The target is a STAS/SEC14 domain-containing protein from Cyanophyceae.

Target sequence: MQASTKQLLNAIAQMPQPELEIFIDQVLKLRAQRQAPSLSPAESQLLLKLNQGIPADLQHRFHELVAKRQALTLSEVEHAELIQIGDCIEQLDAERIEHLAALAKLRQRSLREIMQDLGIQPPACV

Starting nanobody, numbered sequentially along the chain: EVQLLESGGGLVQPGGSLRLSCAASGFTFSEYLMYWVRQAPGKGPEWVSTILRRKGKSYYADSVKGRFTISRDNSKNTLYLQMNSLRAEDTAVYYCAKGNYFGFFALFEYRGQGTLVTVSS

In silico complex, binder last:
């Protein structure tokens, strides 16, 4: 890590928590701008759609219910909920693949390369 | 062991039709979404279509929308791709792939030998 980066980290460590959260948001926006500095309108639209993601609450509930199924503690109501959430996540993931594939074609890259460029990682456990 | 066996490819004139099949074994077919991908000579793999586990939802690359139809028969453990109005640019080896809920990375892991489709005059 370069000395200028260490100086920035030291300054950031002194920030009050609310200011730090704002700063993090600005850094994430800067990173997005660097990844797409000269986008066509079509590329911009696809990146906006890709930013929508799968809601964190939905993913968390899905993982909770999968854990209950594995532990054999899943109720009938929770089983129905797991099916519905799984179908919803599956649909959102398929729509995301459609958008990634369109972006890959526009950039003349493979789907795998686009995922790497965007920092998209597979889910930790399923 | 997961096995996928593609068939139904061949030589066809532009505007023609073909129906591809993918016989699946070694896993519970009905519990997984399935994909078709293709690879043209000298190019990387291109996603073609996705079908969800339960009937009713299918997704297509823009280059094939309105011409290709993905379907599945869970009772026969078989995935299909009906290809109509074929064009020269559809020439490729077509592969099926097994996925999961979070499985677009798995798109490239469970590929059979493929079936060659050639669209030429």
């Amino acid at each position: 890590m370069q000395a200028s980066t260490k100086q920035l980290l030291n300054a950031i460590a002194q920030m009050p928590q609310p200011e730090l959260e704002i700063f993090i948001d600005q850094v994430l926006k800067l990173r997005a701008q660097r990844q797409a500095p000269s986008l066509s309108p079509a590329e911009s639209q696809l990146l906006l759609k890709l930013n929508q993601g799968i809601p964190a609450d939905l993913q968390h509930r899905f993982h909770e219910l999968v854990a209950k199924r594995q532990a054999l503690t899943l109720s009938e109501v929770e089983h129905a909920e797991l099916i519905q959430i799984g179908d919803c996540i599956e649909q959102l993931d398929a729509e995301r693949i459609e958008h990634l594939a369109a972006l890959a074609k526009l950039r003349q890259r493979s789907l795998r390369e686009i995922m790497q460029d965007l920092g998209i990682q597979p889910p930790a456990c399923v | 062991e997961v096995q996928l066996l593609e068939s139904g490819g061949g030589l066809v004139q532009p505007g023609g039709s073909l129906r591809l099949s993918c016989a699946a074994s070694g896993f519970t077919f009905s519990e997984y979404l399935m994909y078709w991908v293709r690879q043209a000579p000298g190019k990387g793999p291109e996603w073609v279509s996705t079908i969800l586990r339960r009937k009713g939802k299918s997704y297509y690359a823009d280059s094939v929308k309105g011409r290709f139809t993905i379907s599945r028969d869970n009772s026969k453990n078989t995935l299909y791709l009906q290809m109509n109005s074929l064009r020269a640019e559809d020439t490729a080896v077509y592969y099926c792939a097994k996925g999961n809920y979070f499985g677009f990375f798995a798109l490239f892991e469970y590929r059979g030998q493929g079936t060659l489709v050639t669209v030429s005059s």

All structures and binding changes here are computed predictions, unconfirmed by measurement.

The first mutant tries Phe105→Glu in the binder's CDR3; predicted binding holds about steady. The ring lies against target Met115, Ile120, Gln121 and Pro122, whereas glutamate reaches only Ile120 and Gln121. The lost contacts appear to be worth little, and the starting design remains the running best.

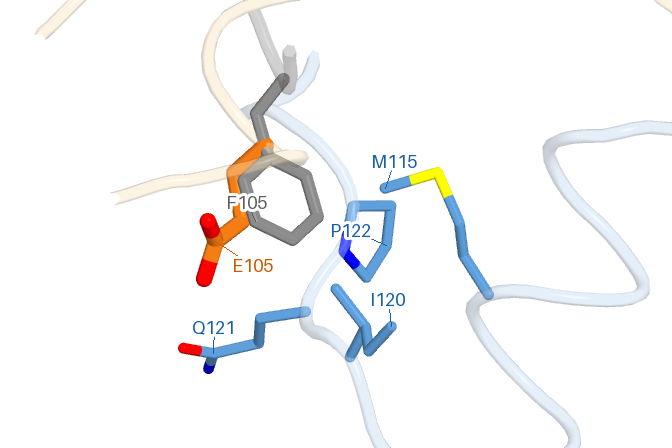
Phe105→Glu beside target Met115, Ile120, Gln121 and Pro122, with the old side chain gray, the new one orange and target residues blue. Only one of the repeated predictions is pictured each time, with dashes for its possible hydrogen bonds; the text goes by what most predictions agree on, which may be fewer bonds.

In simulations, the CDR2 mutant Arg54→Met is predicted to bind far less favorably than the running best. Arginine forms a salt bridge with target Asp87, which neutral methionine cannot do. The mutant has no reliable placement on the target, suggesting that this charge pair helps to anchor the binder.

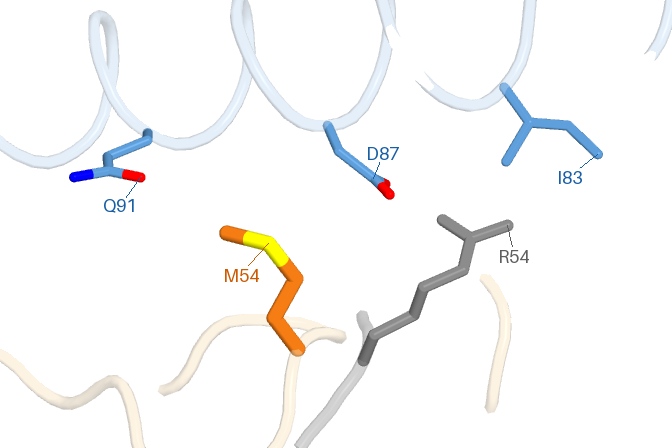
Arg54→Met beside target Ile83, Asp87 and Gln91.

If Phe105→Ser is built into the binder, the target is expected to find it an essentially unchanged partner. Small, polar serine keeps none of the ring's contacts with target Met115 and Ile120 to Pro122. Evidently a residue can cover a good deal of surface yet contribute little.

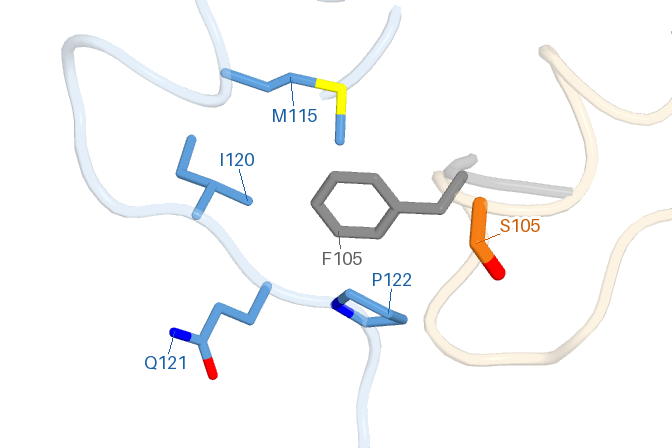
Phe105→Ser beside target Met115, Ile120, Gln121 and Pro122.

The CDR3 mutant Phe102→Leu, modelled with the target, seems about the same as a binder. Phenylalanine touches target Phe62, His63, Ile89, Pro123 and Val126, while leucine only grazes Asp93. This ring also looks dispensable, and the running best stays as it is.

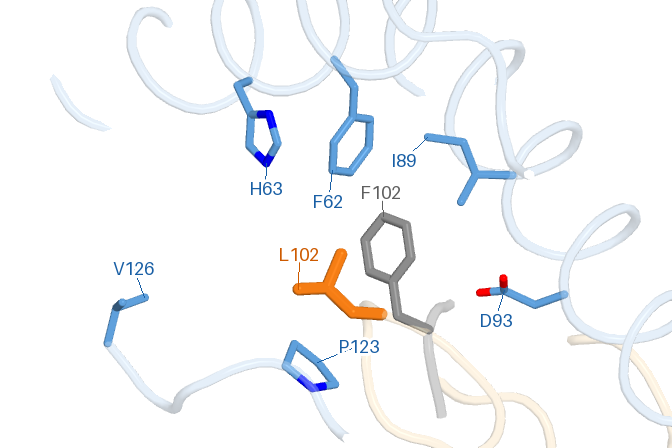
Phe102→Leu among target Phe62, His63, Ile89, Asp93, Pro123 and Val126.

The next mutant pairs Tyr35→Phe in CDR1 with Arg54→Tyr; predicted binding drops sharply. Beforehand, binder Tyr35 rests on target Ile97 and binder Arg54 pairs with target Asp87. Afterwards the complex is too uncertain to read. The missing charge is a likely cause, though removing the hydroxyl at 35 may also matter.

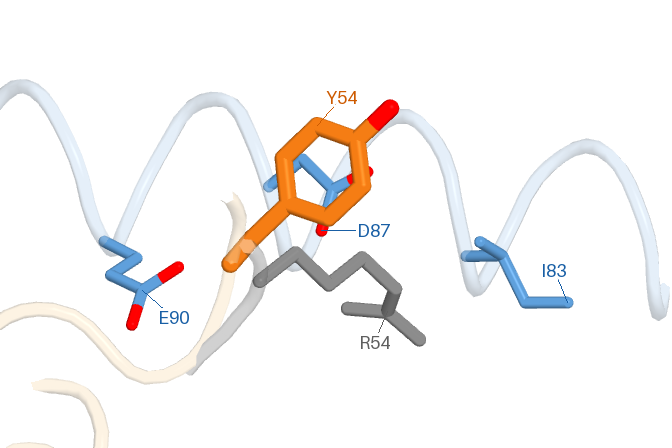
Arg54→Tyr beside target Ile83, Asp87 and Glu90.

In simulations, the CDR3 mutant Phe104→Tyr is predicted to bind more favorably, and it becomes the running best. Phenylalanine contacts target Ile97, Met115 and Ile120. Tyrosine keeps Ile120, leans on target Arg96 and Leu100, and hydrogen-bonds to Arg96. A ring with a polar tip plausibly suits this patch, where hydrophobic and charged side chains meet.

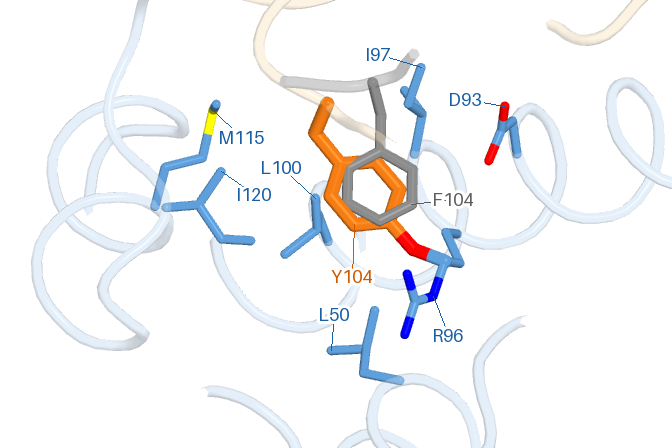
Phe104→Tyr near target Arg96, Ile97, Leu100 and Ile120, with the old binder laid onto the new pose.

With Leu52→Gln in CDR2 and Tyr104→Arg, the binder is predicted to be a far looser partner. In the running best, Leu52 lies along target Glu90 and Gln91, and Tyr104 bonds to target Arg96. A positive charge near that arginine could be repelled, but the mutant gives no trustworthy structure and the replacements cannot be judged separately.

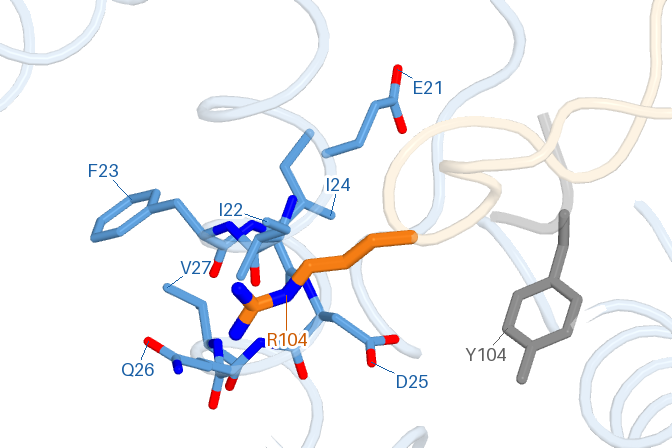
Tyr104→Arg, with the mutant laid onto the earlier design's pose and target Glu21 to Val27 drawn.

The mutant carrying Tyr104→Asp and Glu109→Met, both in CDR3, is modelled as a weaker binder. Short, charged aspartate loses the tyrosine's hold on target Arg96, Leu100 and Ile120, although binder Phe105 picks up Arg96 and Leu100. Position 109 trades a faint touch on target Pro123 for contact with Val126. Losing the ring is the likelier cost, but it is not isolated here.

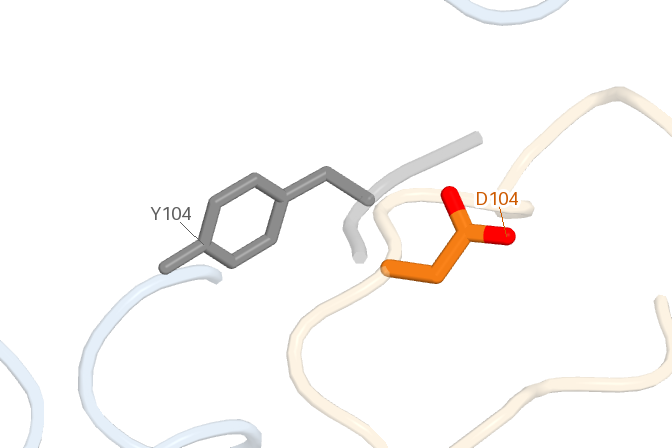
Tyr104→Asp, with the old binder laid onto the new pose and no target residue near enough to draw.

Now Leu33→Ala in CDR1 is tried with Phe102→Gly; predicted binding rises, and both join Tyr104 in the running best. Alanine still touches target Glu90 and adds a backbone hydrogen bond to it. Glycine gives up the ring's contacts, by now target Ile54, Gln59, Phe62 and His63, but keeps a backbone hydrogen bond to target Asp93. Smaller side chains may let the loops settle more comfortably, though neither replacement can take the credit alone.

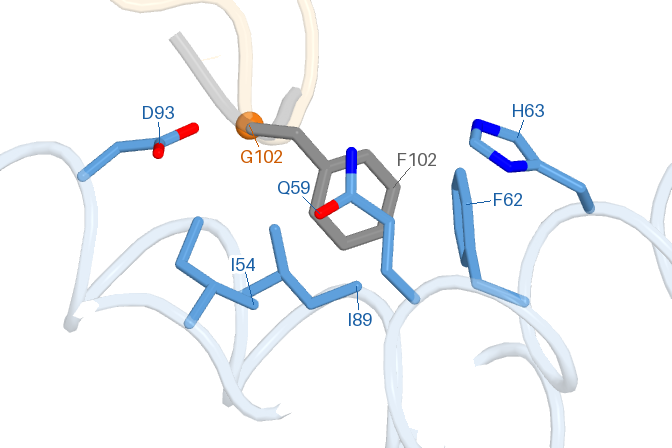
Phe102→Gly among target Ile54, Gln59, Phe62, His63 and Asp93.

In simulations, the mutant with Arg54→Gln and Tyr101→Asn is computed to bind far less favorably than the running best. Glutamine still touches target Asp87 but forms no salt bridge. In CDR3, Tyr101 spreads over target Phe62, Gly86, Ile89 and Glu90, whereas asparagine merely brushes Phe62. Binder Gly102 also loses its bond to target Asp93, so the disturbance seems to spread.

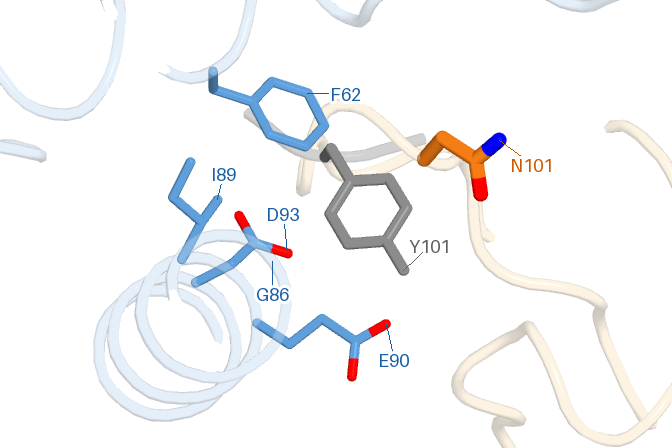
Tyr101→Asn beside target Phe62, Gly86, Ile89 and Glu90.

If Leu107→Glu is built into CDR3, the target is expected to find the binder a looser partner. Leucine's contact with target Ile97 gives way to a salt bridge with target Arg112, and binder Gly102 lets go of target Asp93. The new charge pair apparently cannot repay the lost hydrophobic contact and hydrogen bond.

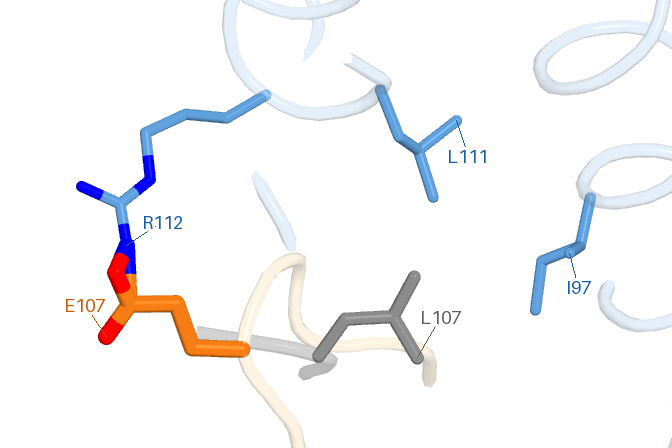
Leu107→Glu beside target Ile97, Leu111 and Arg112.

The Arg54→Tyr mutant, modelled on the running best with no other replacement, appears to be a weaker binder. Tyrosine rests against target Asp87 but lacks the arginine's salt bridge and its contact with target Ile83. Binder Tyr104 gains contacts with target Ile97 and Leu100, which seemingly fall short of making up for the charge.

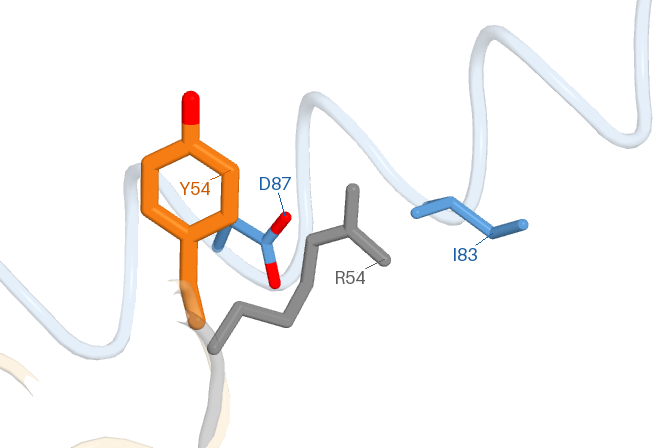
Arg54→Tyr beside target Ile83 and Asp87.

The next mutant tries Tyr104→Lys; predicted binding drops steeply. Tyrosine lies against target Arg96, while lysine only skims target Gln59 and Asp93, and the backbone bond from binder Gly102 disappears. As a lone replacement, this is cleaner evidence that a flexible, positive chain is a poor substitute for the ring.

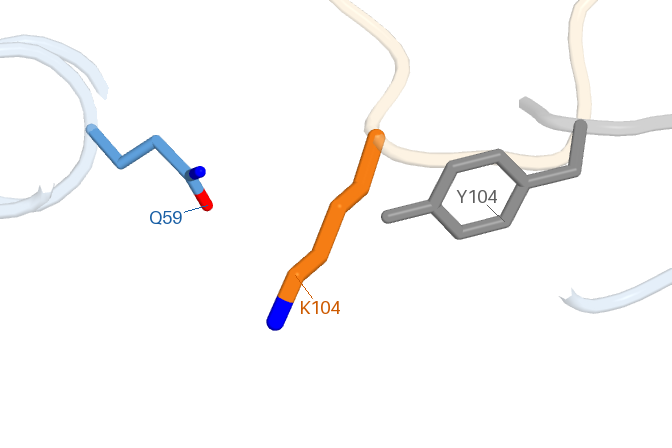
Tyr104→Lys near target Gln59, with the old binder laid onto the new pose.

In simulations, the mutant with Arg53→Phe and Gly102→Asn is predicted to bind far less favorably than the running best. Arg53, in CDR2, forms a salt bridge with target Asp87, hydrogen-bonds to the backbone of target Ile83, and uses its own backbone to hold target Glu90. Phenylalanine offers neither charge nor a side-chain donor, and asparagine may disturb the glycine's bond to target Asp93. Both ideas are inferences, since no dependable complex emerges.

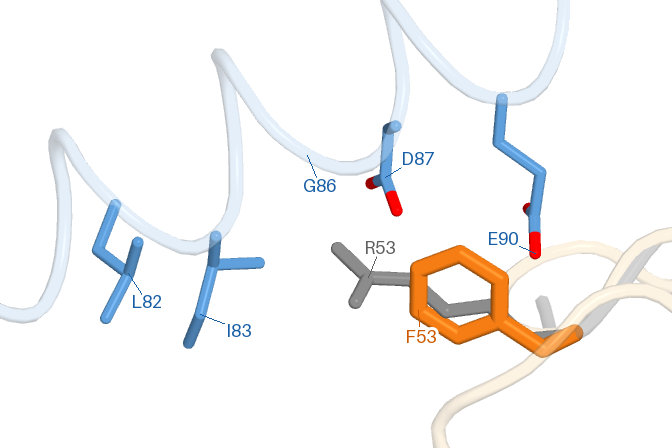
Arg53→Phe near target Ile83, Asp87 and Glu90, with the mutant laid onto the earlier design's pose.

With Tyr101→Leu and Glu109→Gly, the binder is predicted to be a looser partner. Leucine keeps target Phe62 but not Gly86, Ile89 or Glu90, and binder Gly102 again loses target Asp93. Position 109 gives up only a glancing contact with target Pro123, so the smaller footprint at 101 is the more probable cause, though added loop flexibility could contribute.

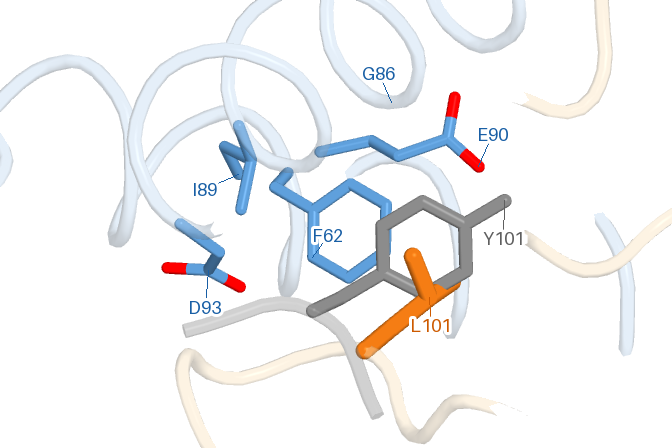
Tyr101→Leu beside target Phe62, Gly86, Ile89 and Glu90.

The CDR2 mutant with Arg53→Asn and Tyr59→Val is modelled as a much weaker binder. Its position on the target is unresolved, so only the old contacts offer clues. Neutral asparagine cannot reproduce the salt bridge to target Asp87, and valine may be too short to follow the tyrosine onto target Ala94 and Glu95.

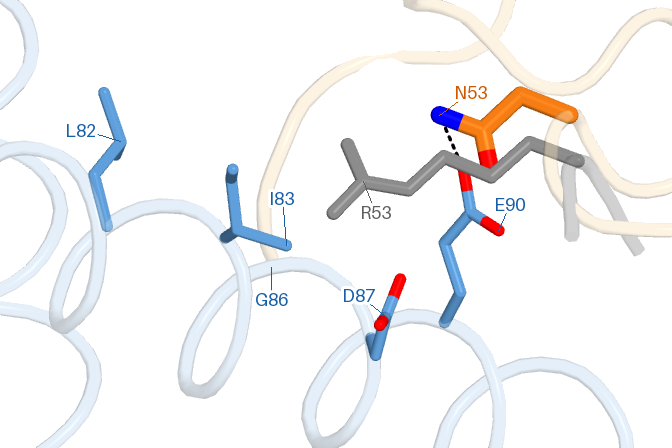
Arg53→Asn beside target Ile83, Gly86, Asp87 and Glu90.

Now Lys55→Asn in CDR2 is tried with Phe105→Glu; predicted binding rises, and both enter the running best. Neither residue at 55 makes lasting contact with the target. Glutamate retains only target Pro122 from the ring's broad footprint, while binder Tyr104 gains target Ile97 and Met115. Phe105→Glu alone makes little predicted difference in the starting design, and the contacts do not clearly explain this gain.

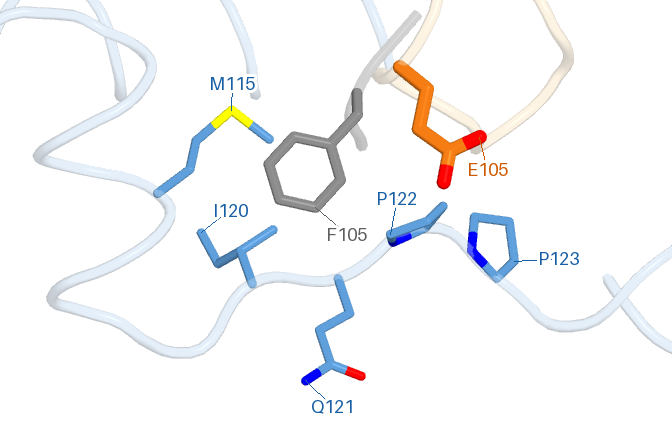
Phe105→Glu beside target Met115 and Ile120 to Pro123.

In simulations, the mutant with Arg53→Tyr and Gly102→Asn is computed to bind far less favorably than the running best. Tyrosine preserves the hydrogen bond to target Ile83 and the contacts with Gly86 and Glu90, but loses the salt bridges to target Asp87 and Glu90 and the backbone bond to Glu90. Asparagine scarcely meets target Asp93, to which glycine is bonded. This points to a need for charge at 53, although the effects cannot be separated.

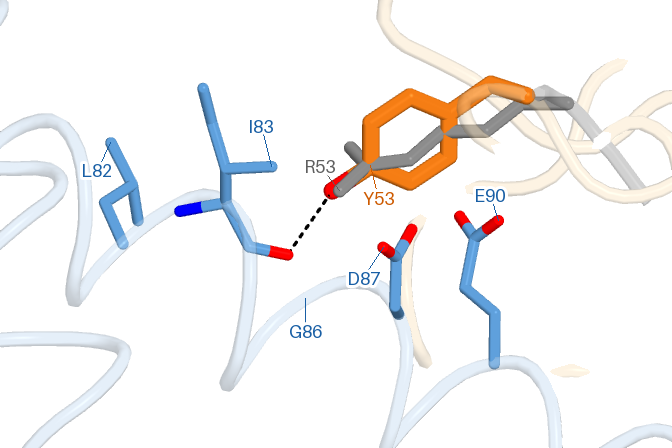
Arg53→Tyr beside target Ile83, Gly86, Asp87 and Glu90.

The best design overall carries Leu33→Ala, Lys55→Asn, Phe102→Gly, Phe104→Tyr and Phe105→Glu. It is predicted to bind far better than the start, with moderate confidence in the modelled interface.

Its sequence: EVQLLESGGGLVQPGGSLRLSCAASGFTFSEYAMYWVRQAPGKGPEWVSTILRRNGKSYYADSVKGRFTISRDNSKNTLYLQMNSLRAEDTAVYYCAKGNYGGYEALFEYRGQGTLVTVSS

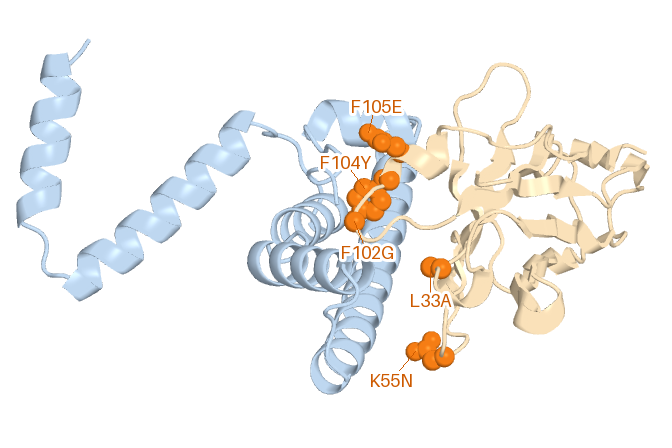
The final complex, with the target pale blue, the binder pale orange and side chains that differ from the start as orange spheres.

Against this target, the predictions favor arginines at binder positions 53 and 54, facing the acidic helix that bears Asp87 and Glu90. The evidence is direct for 54 and comes from paired replacements for 53. They also favor tyrosine at 104, between target Asp93, Arg96 and the neighboring hydrophobic residues, leucine at 107 against target Ile97, and probably tyrosine at 101 across target Phe62 and Ile89. Binder Trp47, Leu52, Tyr59 and Phe108 add contact surface and binder Glu31 pairs with target Arg69, but none is tested alone.

Small residues at binder positions 33 and 102 are favored as a pair, with backbone hydrogen bonds to target Glu90 and Asp93, and position 105 needs no ring. The models argue against neutralizing the CDR2 arginines, putting a charge at 104, shrinking 101, or trading the hydrophobic contact at 107 for a salt bridge.